# Fitting a nanobody to a MarR family regulator

The surface this nanobody covers is mostly helical, with a patch of tryptophan, small nonpolar residues, serine and threonine alongside several charged side chains. It belongs to a DNA-binding MarR family transcriptional regulator from Microbacterium.

Target sequence: MIDALRVLDGVMRLADLVQRDMAEPFAGTSLTMSRAALLWVLHSTGPSTQQALATALDVTPRNITGLVDGLEASGHVARAPHPIDRRATLVTLTDLGSEVMQQMVAQREHMADDLVAELTPAEREALSAGLEKLADRYETMLAAREGKGSP

Starting nanobody: EVQLVESGGGLVQPGGSLRLSCAASGFRYKLYVIAWFRQAPGKEREGVSGITTIVGRTYYADSVKGRFTISSDNAKNTVYLQMNSLRPEDTAVYYCARQGYFPIADLPPRNYSYWGKGTLVTVSS

Predicted starting complex, target first:
């Protein structure tokens, strides 16, 4: 009823605010969220093929190539030949990319602490559990659509 | 409804080996950092080893390097910790844990959002 719509609106409002805050390091770029996500994957898992990055980000090989091209041009990533599969390239963070990621990691930790600072432990637990249920429910809804249209 | 279930704990003699398993369910194929932690009686929980599930990057606490090996079988959604050359100081409850959204290849417990119930490993003569 009304409470359900308020929950949905709250989730969307928070997502928008977080997205705007995370985009600040890349002000003036048209694909800041996609670039940030790619850098984050490299930070967390290290040198990766473009195929692995496409899988991690759930995007096409063409889309991942465009993102890597842009980040290479801006000096945040570099390409190197894959040591085993010569037809593949390894994408790595440069020193600049690593510095940006260190700042983003610190900002994420600081923001998380500030965001929940006025919540009691019980409120944090209830909110965390509720958000997990919403995410699980949404994933079930998406899977149901894929099951009908996929195989 | 992410669930992490540890198994493979038990009693073993010093110098022996055990293989722990962490069966994960309730997640879709995405980049995850899954790690093993341990907590000995009277001590704080400490990170042991972690792995990224898509690329397979591994990392280890200094105290276990060369003795423990983490691996994954993505088809089974299972992560393994092969523990060799076990010592009495390895005695602890071992927990499997997974990071949430935007994971970091790191071992601080605060970075991990989902935890199993643990499996006991006792290294004793």
């Amino acid at each position: 009823m009304i409470d359900a719509l308020r929950v949905l609106d709250g989730v969307m409002r928070l997502a928008d605010l977080v997205q705007r805050d995370m985009a600040e390091p890349f002000a003036g770029t048209s694909l800041t969220m996609s670039r940030a996500a790619l850098l984050w994957v490299l930070h967390s898992t290290g040198p990766s093929t473009q195929q692995a990055l496409a899988t991690a980000l759930d995007v096409t090989p063409r889309n991942i190539t465009g993102l890597v091209d842009g980040l290479e041009a801006s000096g945040h990533v570099a390409r190197a030949p894959h040591p085993i599969d010569r037809r593949a390239t390894l994408v790595t963070l440069t020193d600049l990319g690593s510095e940006v990621m260190q700042q983003m990691v610190a900002q994420r930790e600081h923001m998380a602490d500030d965001l929940v600072a006025e919540l009691t432990p019980a409120e944090r637990e209830a909110l965390s559990a509720g958000l997990e249920k919403l995410a699980d429910r949404y994933e079930t809804m998406l899977a149901a659509r894929e099951g009908k249209g996929s195989p | 409804e992410v669930q992490l279930v540890e198994s493979g704990g038990g009693l073993v003699q010093p110098g022996g080996s055990l293989r722990l398993s962490c069966a994960a369910s309730g997640f879709r194929y995405k980049l995850y950092v899954i790690a093993w932690f341990r907590q000995a009686p009277g001590k704080e929980r400490e990170g042991v080893s972690g792995i990224t599930t898509i690329v397979g990057r591994t990392y280890y606490a200094d105290s276990v390097k060369g003795r423990f090996t983490i691996s994954s079988d993505n088809a089974k959604n299972t992560v393994y910790l092969q523990m060799n050359s076990l010592r009495p100081e390895d005695t602890a409850v071992y927990y499997c844990a997974r990071q949430g959204y935007f994971p970091i290849a790191d071992l601080p417990p605060r970075n991990y959002s989902y935890w199993g119930k643990g499996t006991l490993v006792t290294v004793s003569s």

Initially, the binder's CDR1 loop reaches target V41, E139 and E146, CDR2 rests against target T45, A52 and A56, and CDR3 covers the area around target W40 and R108. Numbering is sequential along each chain, without an antibody scheme.

All structures and binding outcomes here are computed estimates, untested by experiment. Every mutation is made in the binder, on the best design so far, called the template.

## 1. P103K

Does the P103K variant hold onto the target as well as before? No, it is predicted to hold on far less well. P103 in CDR3 makes a backbone hydrogen bond to target W40, whereas the lysine variant cannot be placed reliably. Proline restricts backbone motion, and this particular template may depend on that stiffness.

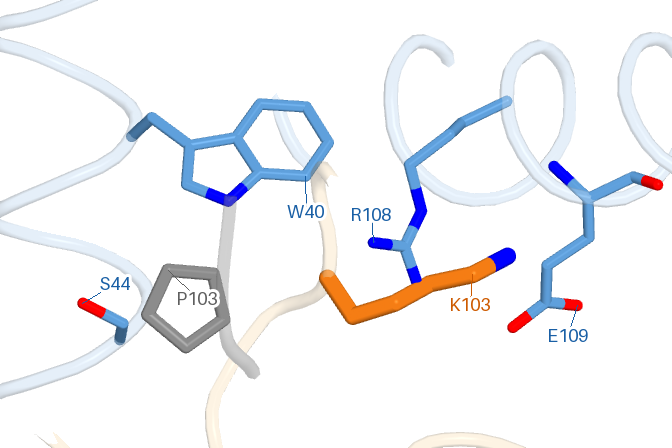
P103K laid onto the earlier pose, with the old side chain gray, the new one orange, and target W40, S44, R108 and E109 blue. Only one of the repeated predictions is pictured each time, with dashes for its possible hydrogen bonds; a bond that most other predictions lack is treated as absent in the text.

## 2. L31P, F102L and I104T

Should you expect L31P, F102L and I104T to boost binding? No, expect a steep decline. In the template, L31 touches target V41, while F102 and I104 lie against target W40. The variant has no dependable placement. Losing nonpolar surface may matter, but the individual effects cannot be separated.

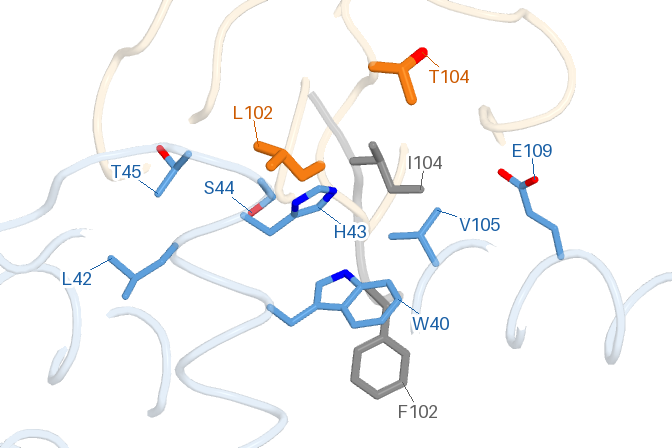
F102L and I104T laid onto the earlier pose, near target W40, S44 and V105.

## 3. Y29R

With Y29R, is binding tightened or loosened? Seemingly neither, according to the prediction. Neither tyrosine nor arginine keeps a steady target contact from this CDR1 position, and the template stays as it is.

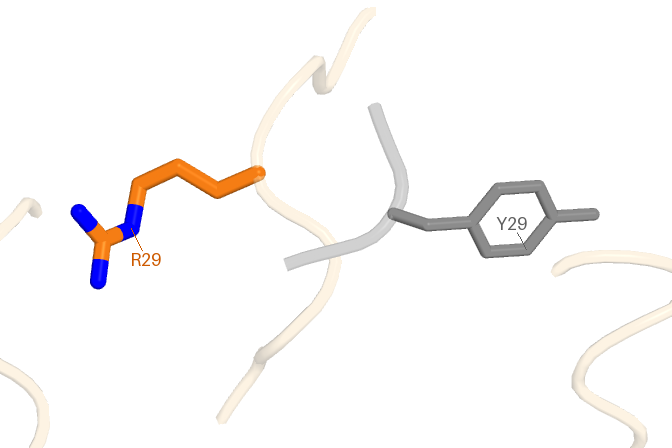
Y29R with the old binder laid onto the new pose and no target residue close enough to draw.

## 4. R28T, L31D and A105L

Is binding enhanced by R28T, L31D and A105L? No, predicted binding is greatly diminished. The template's R28 forms a salt bridge with target E146, and its L31 and A105 meet target V41 and S44, respectively. The variant's position is uncertain. A lost charge pair, an acid beside a nonpolar surface and crowding are all possible causes.

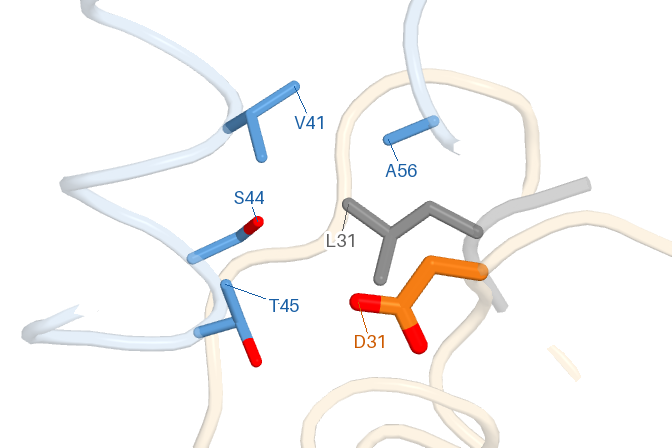
L31D laid onto the earlier pose, beside target V41, S44, T45 and A56.

## 5. R57N

Does the R57N variant bind more tightly than the template? No, modeled binding is weaker. R57 in CDR2 rests against target T45, and with asparagine no convincing arrangement emerges. The shorter side chain may lack the reach for that contact.

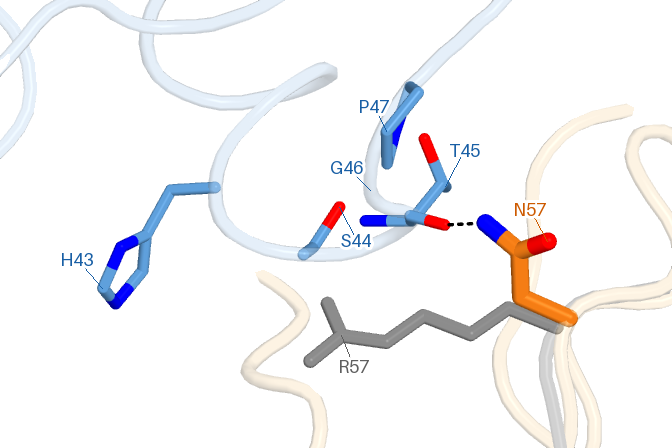
R57N near target H43, S44, T45 and G46.

## 6. F102H

What does F102H do to the interaction? It loosens the predicted interaction. F102 in CDR3 lies against target W40 and makes a backbone hydrogen bond to target R108; the histidine variant docks uncertainly. A smaller, more polar ring probably makes a poorer partner for the tryptophan.

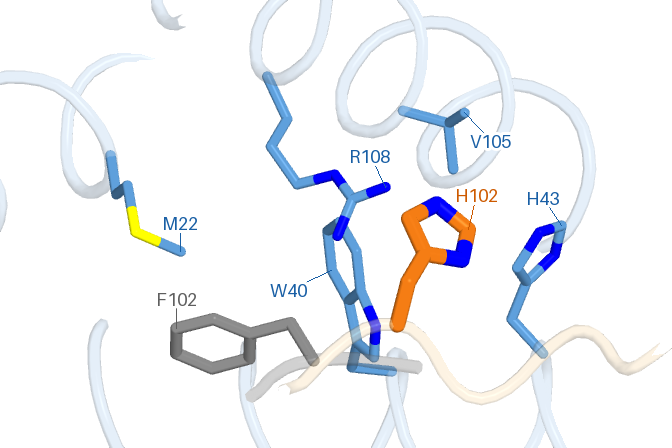
F102H laid onto the earlier pose, among target M22, W40, V105 and R108.

## 7. K30R

Does the K30R variant hold on as well as before? Yes, about as well, by prediction. K30 in CDR1 forms a salt bridge with target E139, while arginine only grazes target A56. That bridge therefore seems dispensable, though the template keeps its lysine.

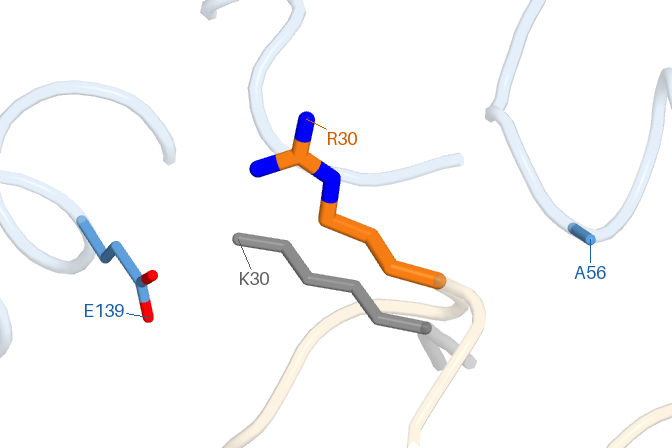
K30R with target A56 and E139.

## 8. F102Y

Should you expect F102Y to boost binding? No, expect a decline. Tyrosine adds a hydroxyl to the ring that meets target W40, and the binder's placement becomes unreliable. Together with the histidine result, this suggests that the site prefers a wholly nonpolar ring.

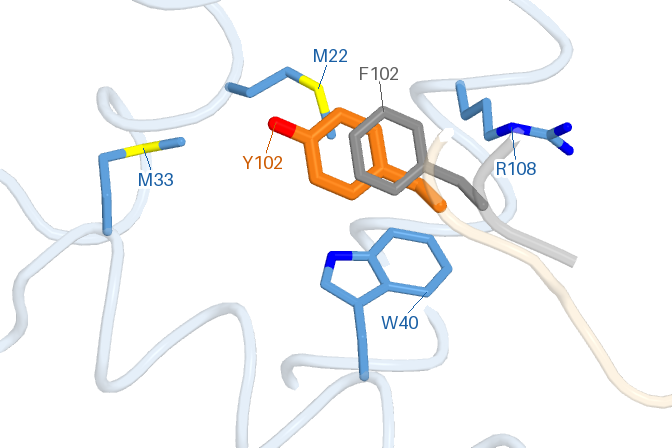
F102Y among target M22, M33, W40 and R108.

## 9. R28H, P103I and Y114H

With R28H, P103I and Y114H, is binding tightened or loosened? Greatly loosened, by the look of the model. The original residues supply a salt bridge to target E146, a backbone hydrogen bond to target W40 and contact with target E132, respectively. The variant yields no trustworthy complex, and no single mutation can be blamed.

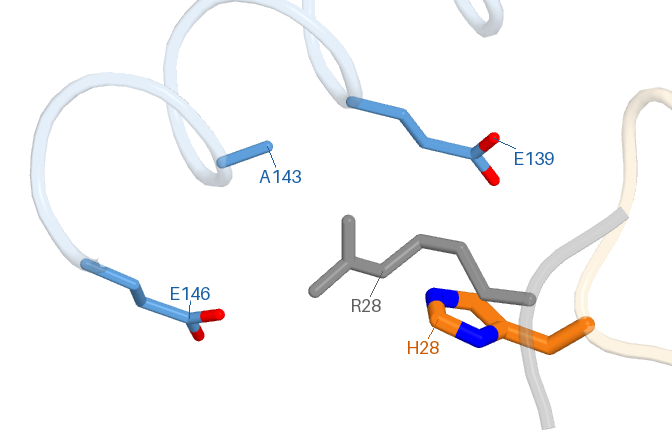
R28H laid onto the earlier pose, near target E139, A143 and E146.

## 10. L31F

Is binding enhanced by L31F? Yes, predicted binding is enhanced. Leucine at this CDR1 position touches target V41; phenylalanine keeps that contact and extends to target S44, T45 and A56. The broad ring appears to cover these small side chains more fully. This design becomes the template.

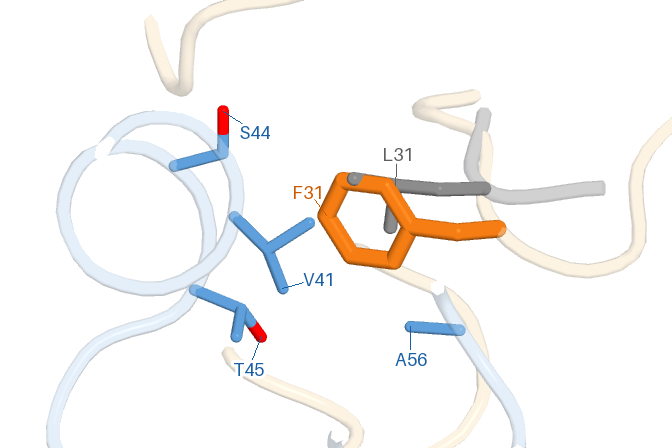
L31F beside target V41, S44, T45 and A56.

## 11. V55P

Does the V55P variant bind more tightly than the template? No, computed binding is far weaker. V55 in CDR2 sits against target T45, which proline hardly reaches. Elsewhere, binder P103 loses its backbone hydrogen bond to target W40, while binder R28 regains a salt bridge to target E146. Proline may reshape CDR2 and shift the binder, at a cost the bridge cannot repay.

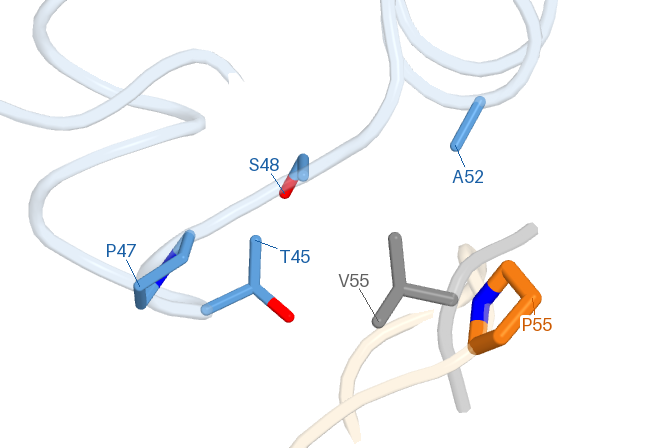
V55P near target T45, P47, S48 and A52.

## 12. Y29L, F31Y and I104V

What do Y29L, F31Y and I104V do to the interaction? They are predicted to loosen it sharply. Y29 has no stable contact, but F31 covers the patch around target V41, and I104 meets target W40 and V105. The variant finds no clear seat. The added hydroxyl or the shorter valine could spoil the packing, though neither is tested alone.

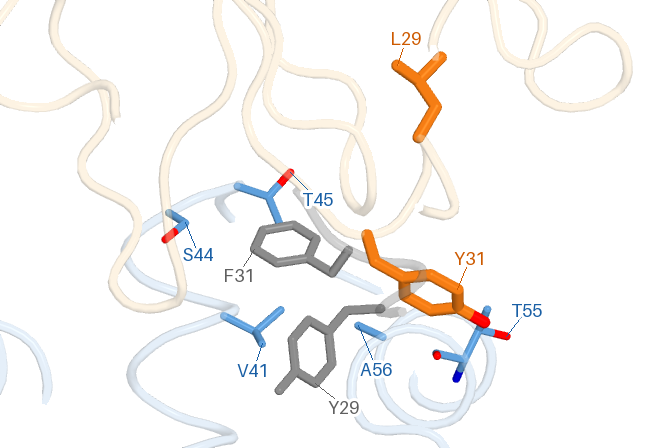
F31Y and Y29L laid onto the earlier pose, with target V41, S44, T45 and A56.

## 13. R28Y, T53F and V55Q

Does the variant with R28Y, T53F and V55Q hold on as well as before? No, its predicted hold is much poorer. In the template, R28 touches target E139, while T53 skims target T45 and V55 rests on it. The new contacts cannot be assigned confidently. Bulkier CDR2 side chains may fit badly here, but the CDR1 change could also contribute.

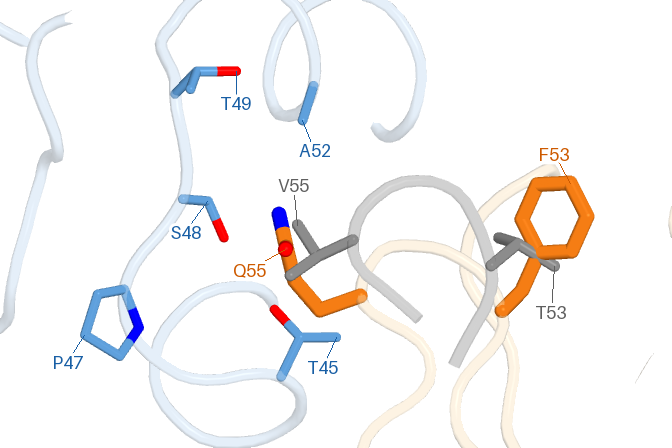
V55Q and T53F near target T45, P47, S48 and A52.

## 14. Y29R

Should you expect Y29R to boost binding now that the template carries F31? Yes, a boost is predicted. Neither residue at position 29 contacts the target steadily, and binder Y114 loses its contact with target E132, so the contacts do not explain the gain. A mutation that made little difference in design 3 now joins L31F in the template.

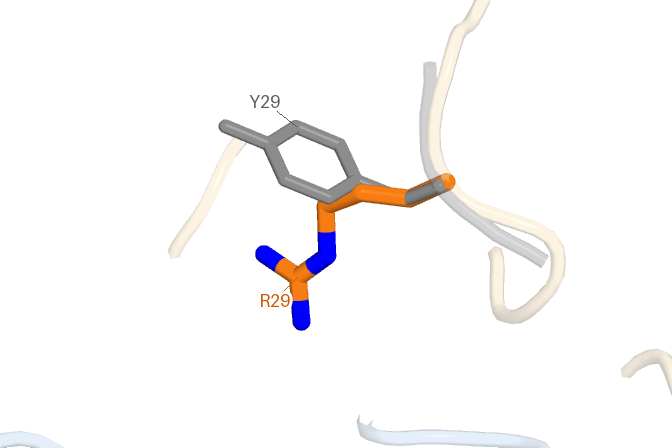
Y29R, with no target residue close enough to draw.

## 15. N111Y

With N111Y, is binding tightened or loosened? Loosened a great deal, judging by the prediction. In this template, N111 in CDR3 hydrogen-bonds to target R108, while the tyrosine variant has no well-defined placement. A large ring probably cannot reproduce the geometry of the compact amide.

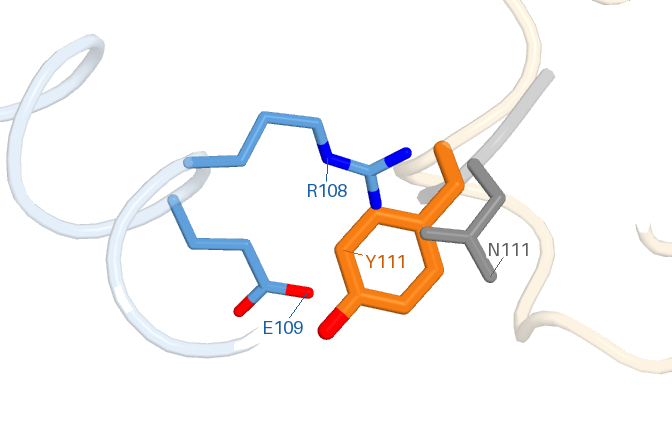
N111Y laid onto the earlier pose, beside target R108 and E109.

## 16. V55N, P103K and I104A

Is binding enhanced by V55N, P103K and I104A? No, modeled binding is severely diminished. The template's V55 meets target T45, its P103 brushes target W40 and S44, and its I104 lies against target W40 and V105. How the variant sits is unclear. Losing nonpolar contact at binder positions 55 and 104 is a plausible cause, but the effects are entangled.

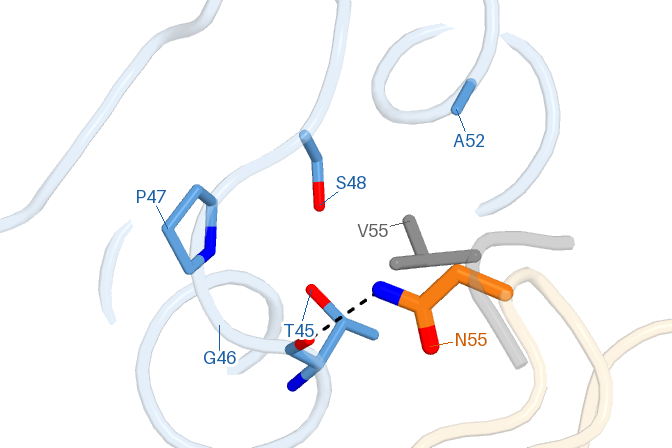
V55N near target T45, G46, P47 and A52.

## 17. V33I, T52V and P103K

Does the variant with V33I, T52V and P103K bind more tightly than the template? Yes, it is predicted to, and all three mutations are kept. In CDR1, I33 lightly touches target S44, where valine had no steady contact. In CDR2, V52 gives up threonine's hydrogen bond to target T45 but stays against it. In CDR3, K103 replaces proline's glancing contacts with backbone hydrogen bonds to target W40 and S44. Binder I54 loses contact with target A52.

P103K fares badly in designs 1 and 16, so its value seems to depend on the surrounding sequence. No one mutation can take the credit.

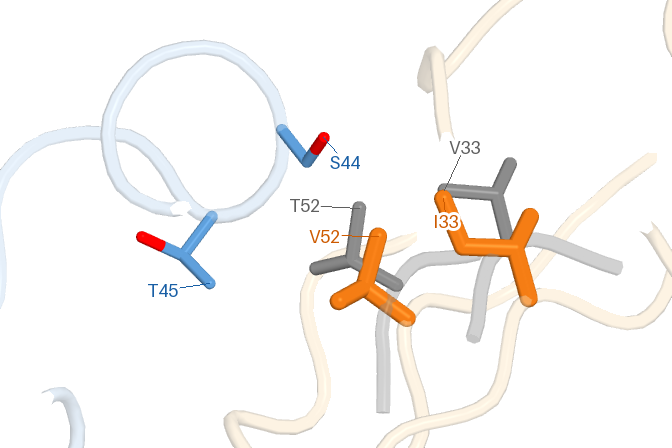
T52V and V33I beside target S44 and T45.

## The resulting nanobody

Design 17 is the best overall, carrying Y29R, L31F, V33I, T52V and P103K. It is predicted to bind far better than the starting nanobody, with moderate confidence in the modeled interface.

Final sequence: EVQLVESGGGLVQPGGSLRLSCAASGFRRKFYIIAWFRQAPGKEREGVSGIVTIVGRTYYADSVKGRFTISSDNAKNTVYLQMNSLRPEDTAVYYCARQGYFKIADLPPRNYSYWGKGTLVTVSS

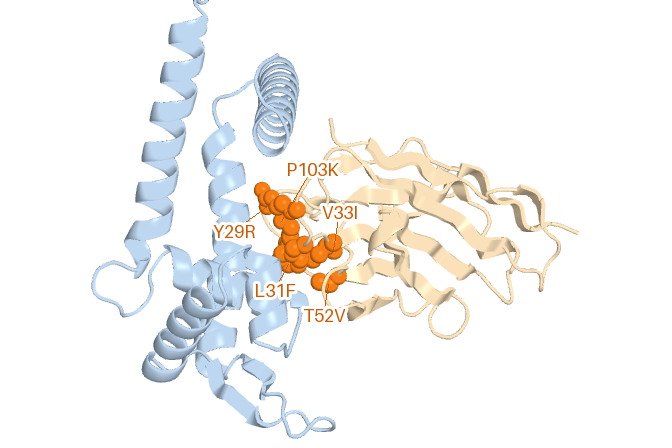
The whole final complex, with the target pale blue, the binder pale orange and side chains that differ from the start as orange spheres.

## What this target wants from a binder

The predictions favor nonpolar coverage of the target's helical patch. Binder F31 spreads an aromatic ring over target V41, T45 and A56. Binder F102 meets target W40 and R108, and I104 meets target W40 and V105. In CDR2, branched aliphatic V52 and V55 cover target T45, with I54 against target T55 and A56. Single mutations support the choices of F31, V55 and F102; the evidence for V52 and I104 comes only from combinations.

Around this core, the predictions favor polar side chains of suitable length: long R57, hydrogen-bonding to the backbone of target H43 and S44, and compact N111, bonding to target R108. Binder R28 and R110 form salt bridges with target E146 and D113, though their separate worth is untested.

The models argue against polar rings at binder position 102, proline at 55, asparagine at 57 and tyrosine at 111. They favor R29 and K103 only in the company of other mutations, so neither should be assumed to help on its own.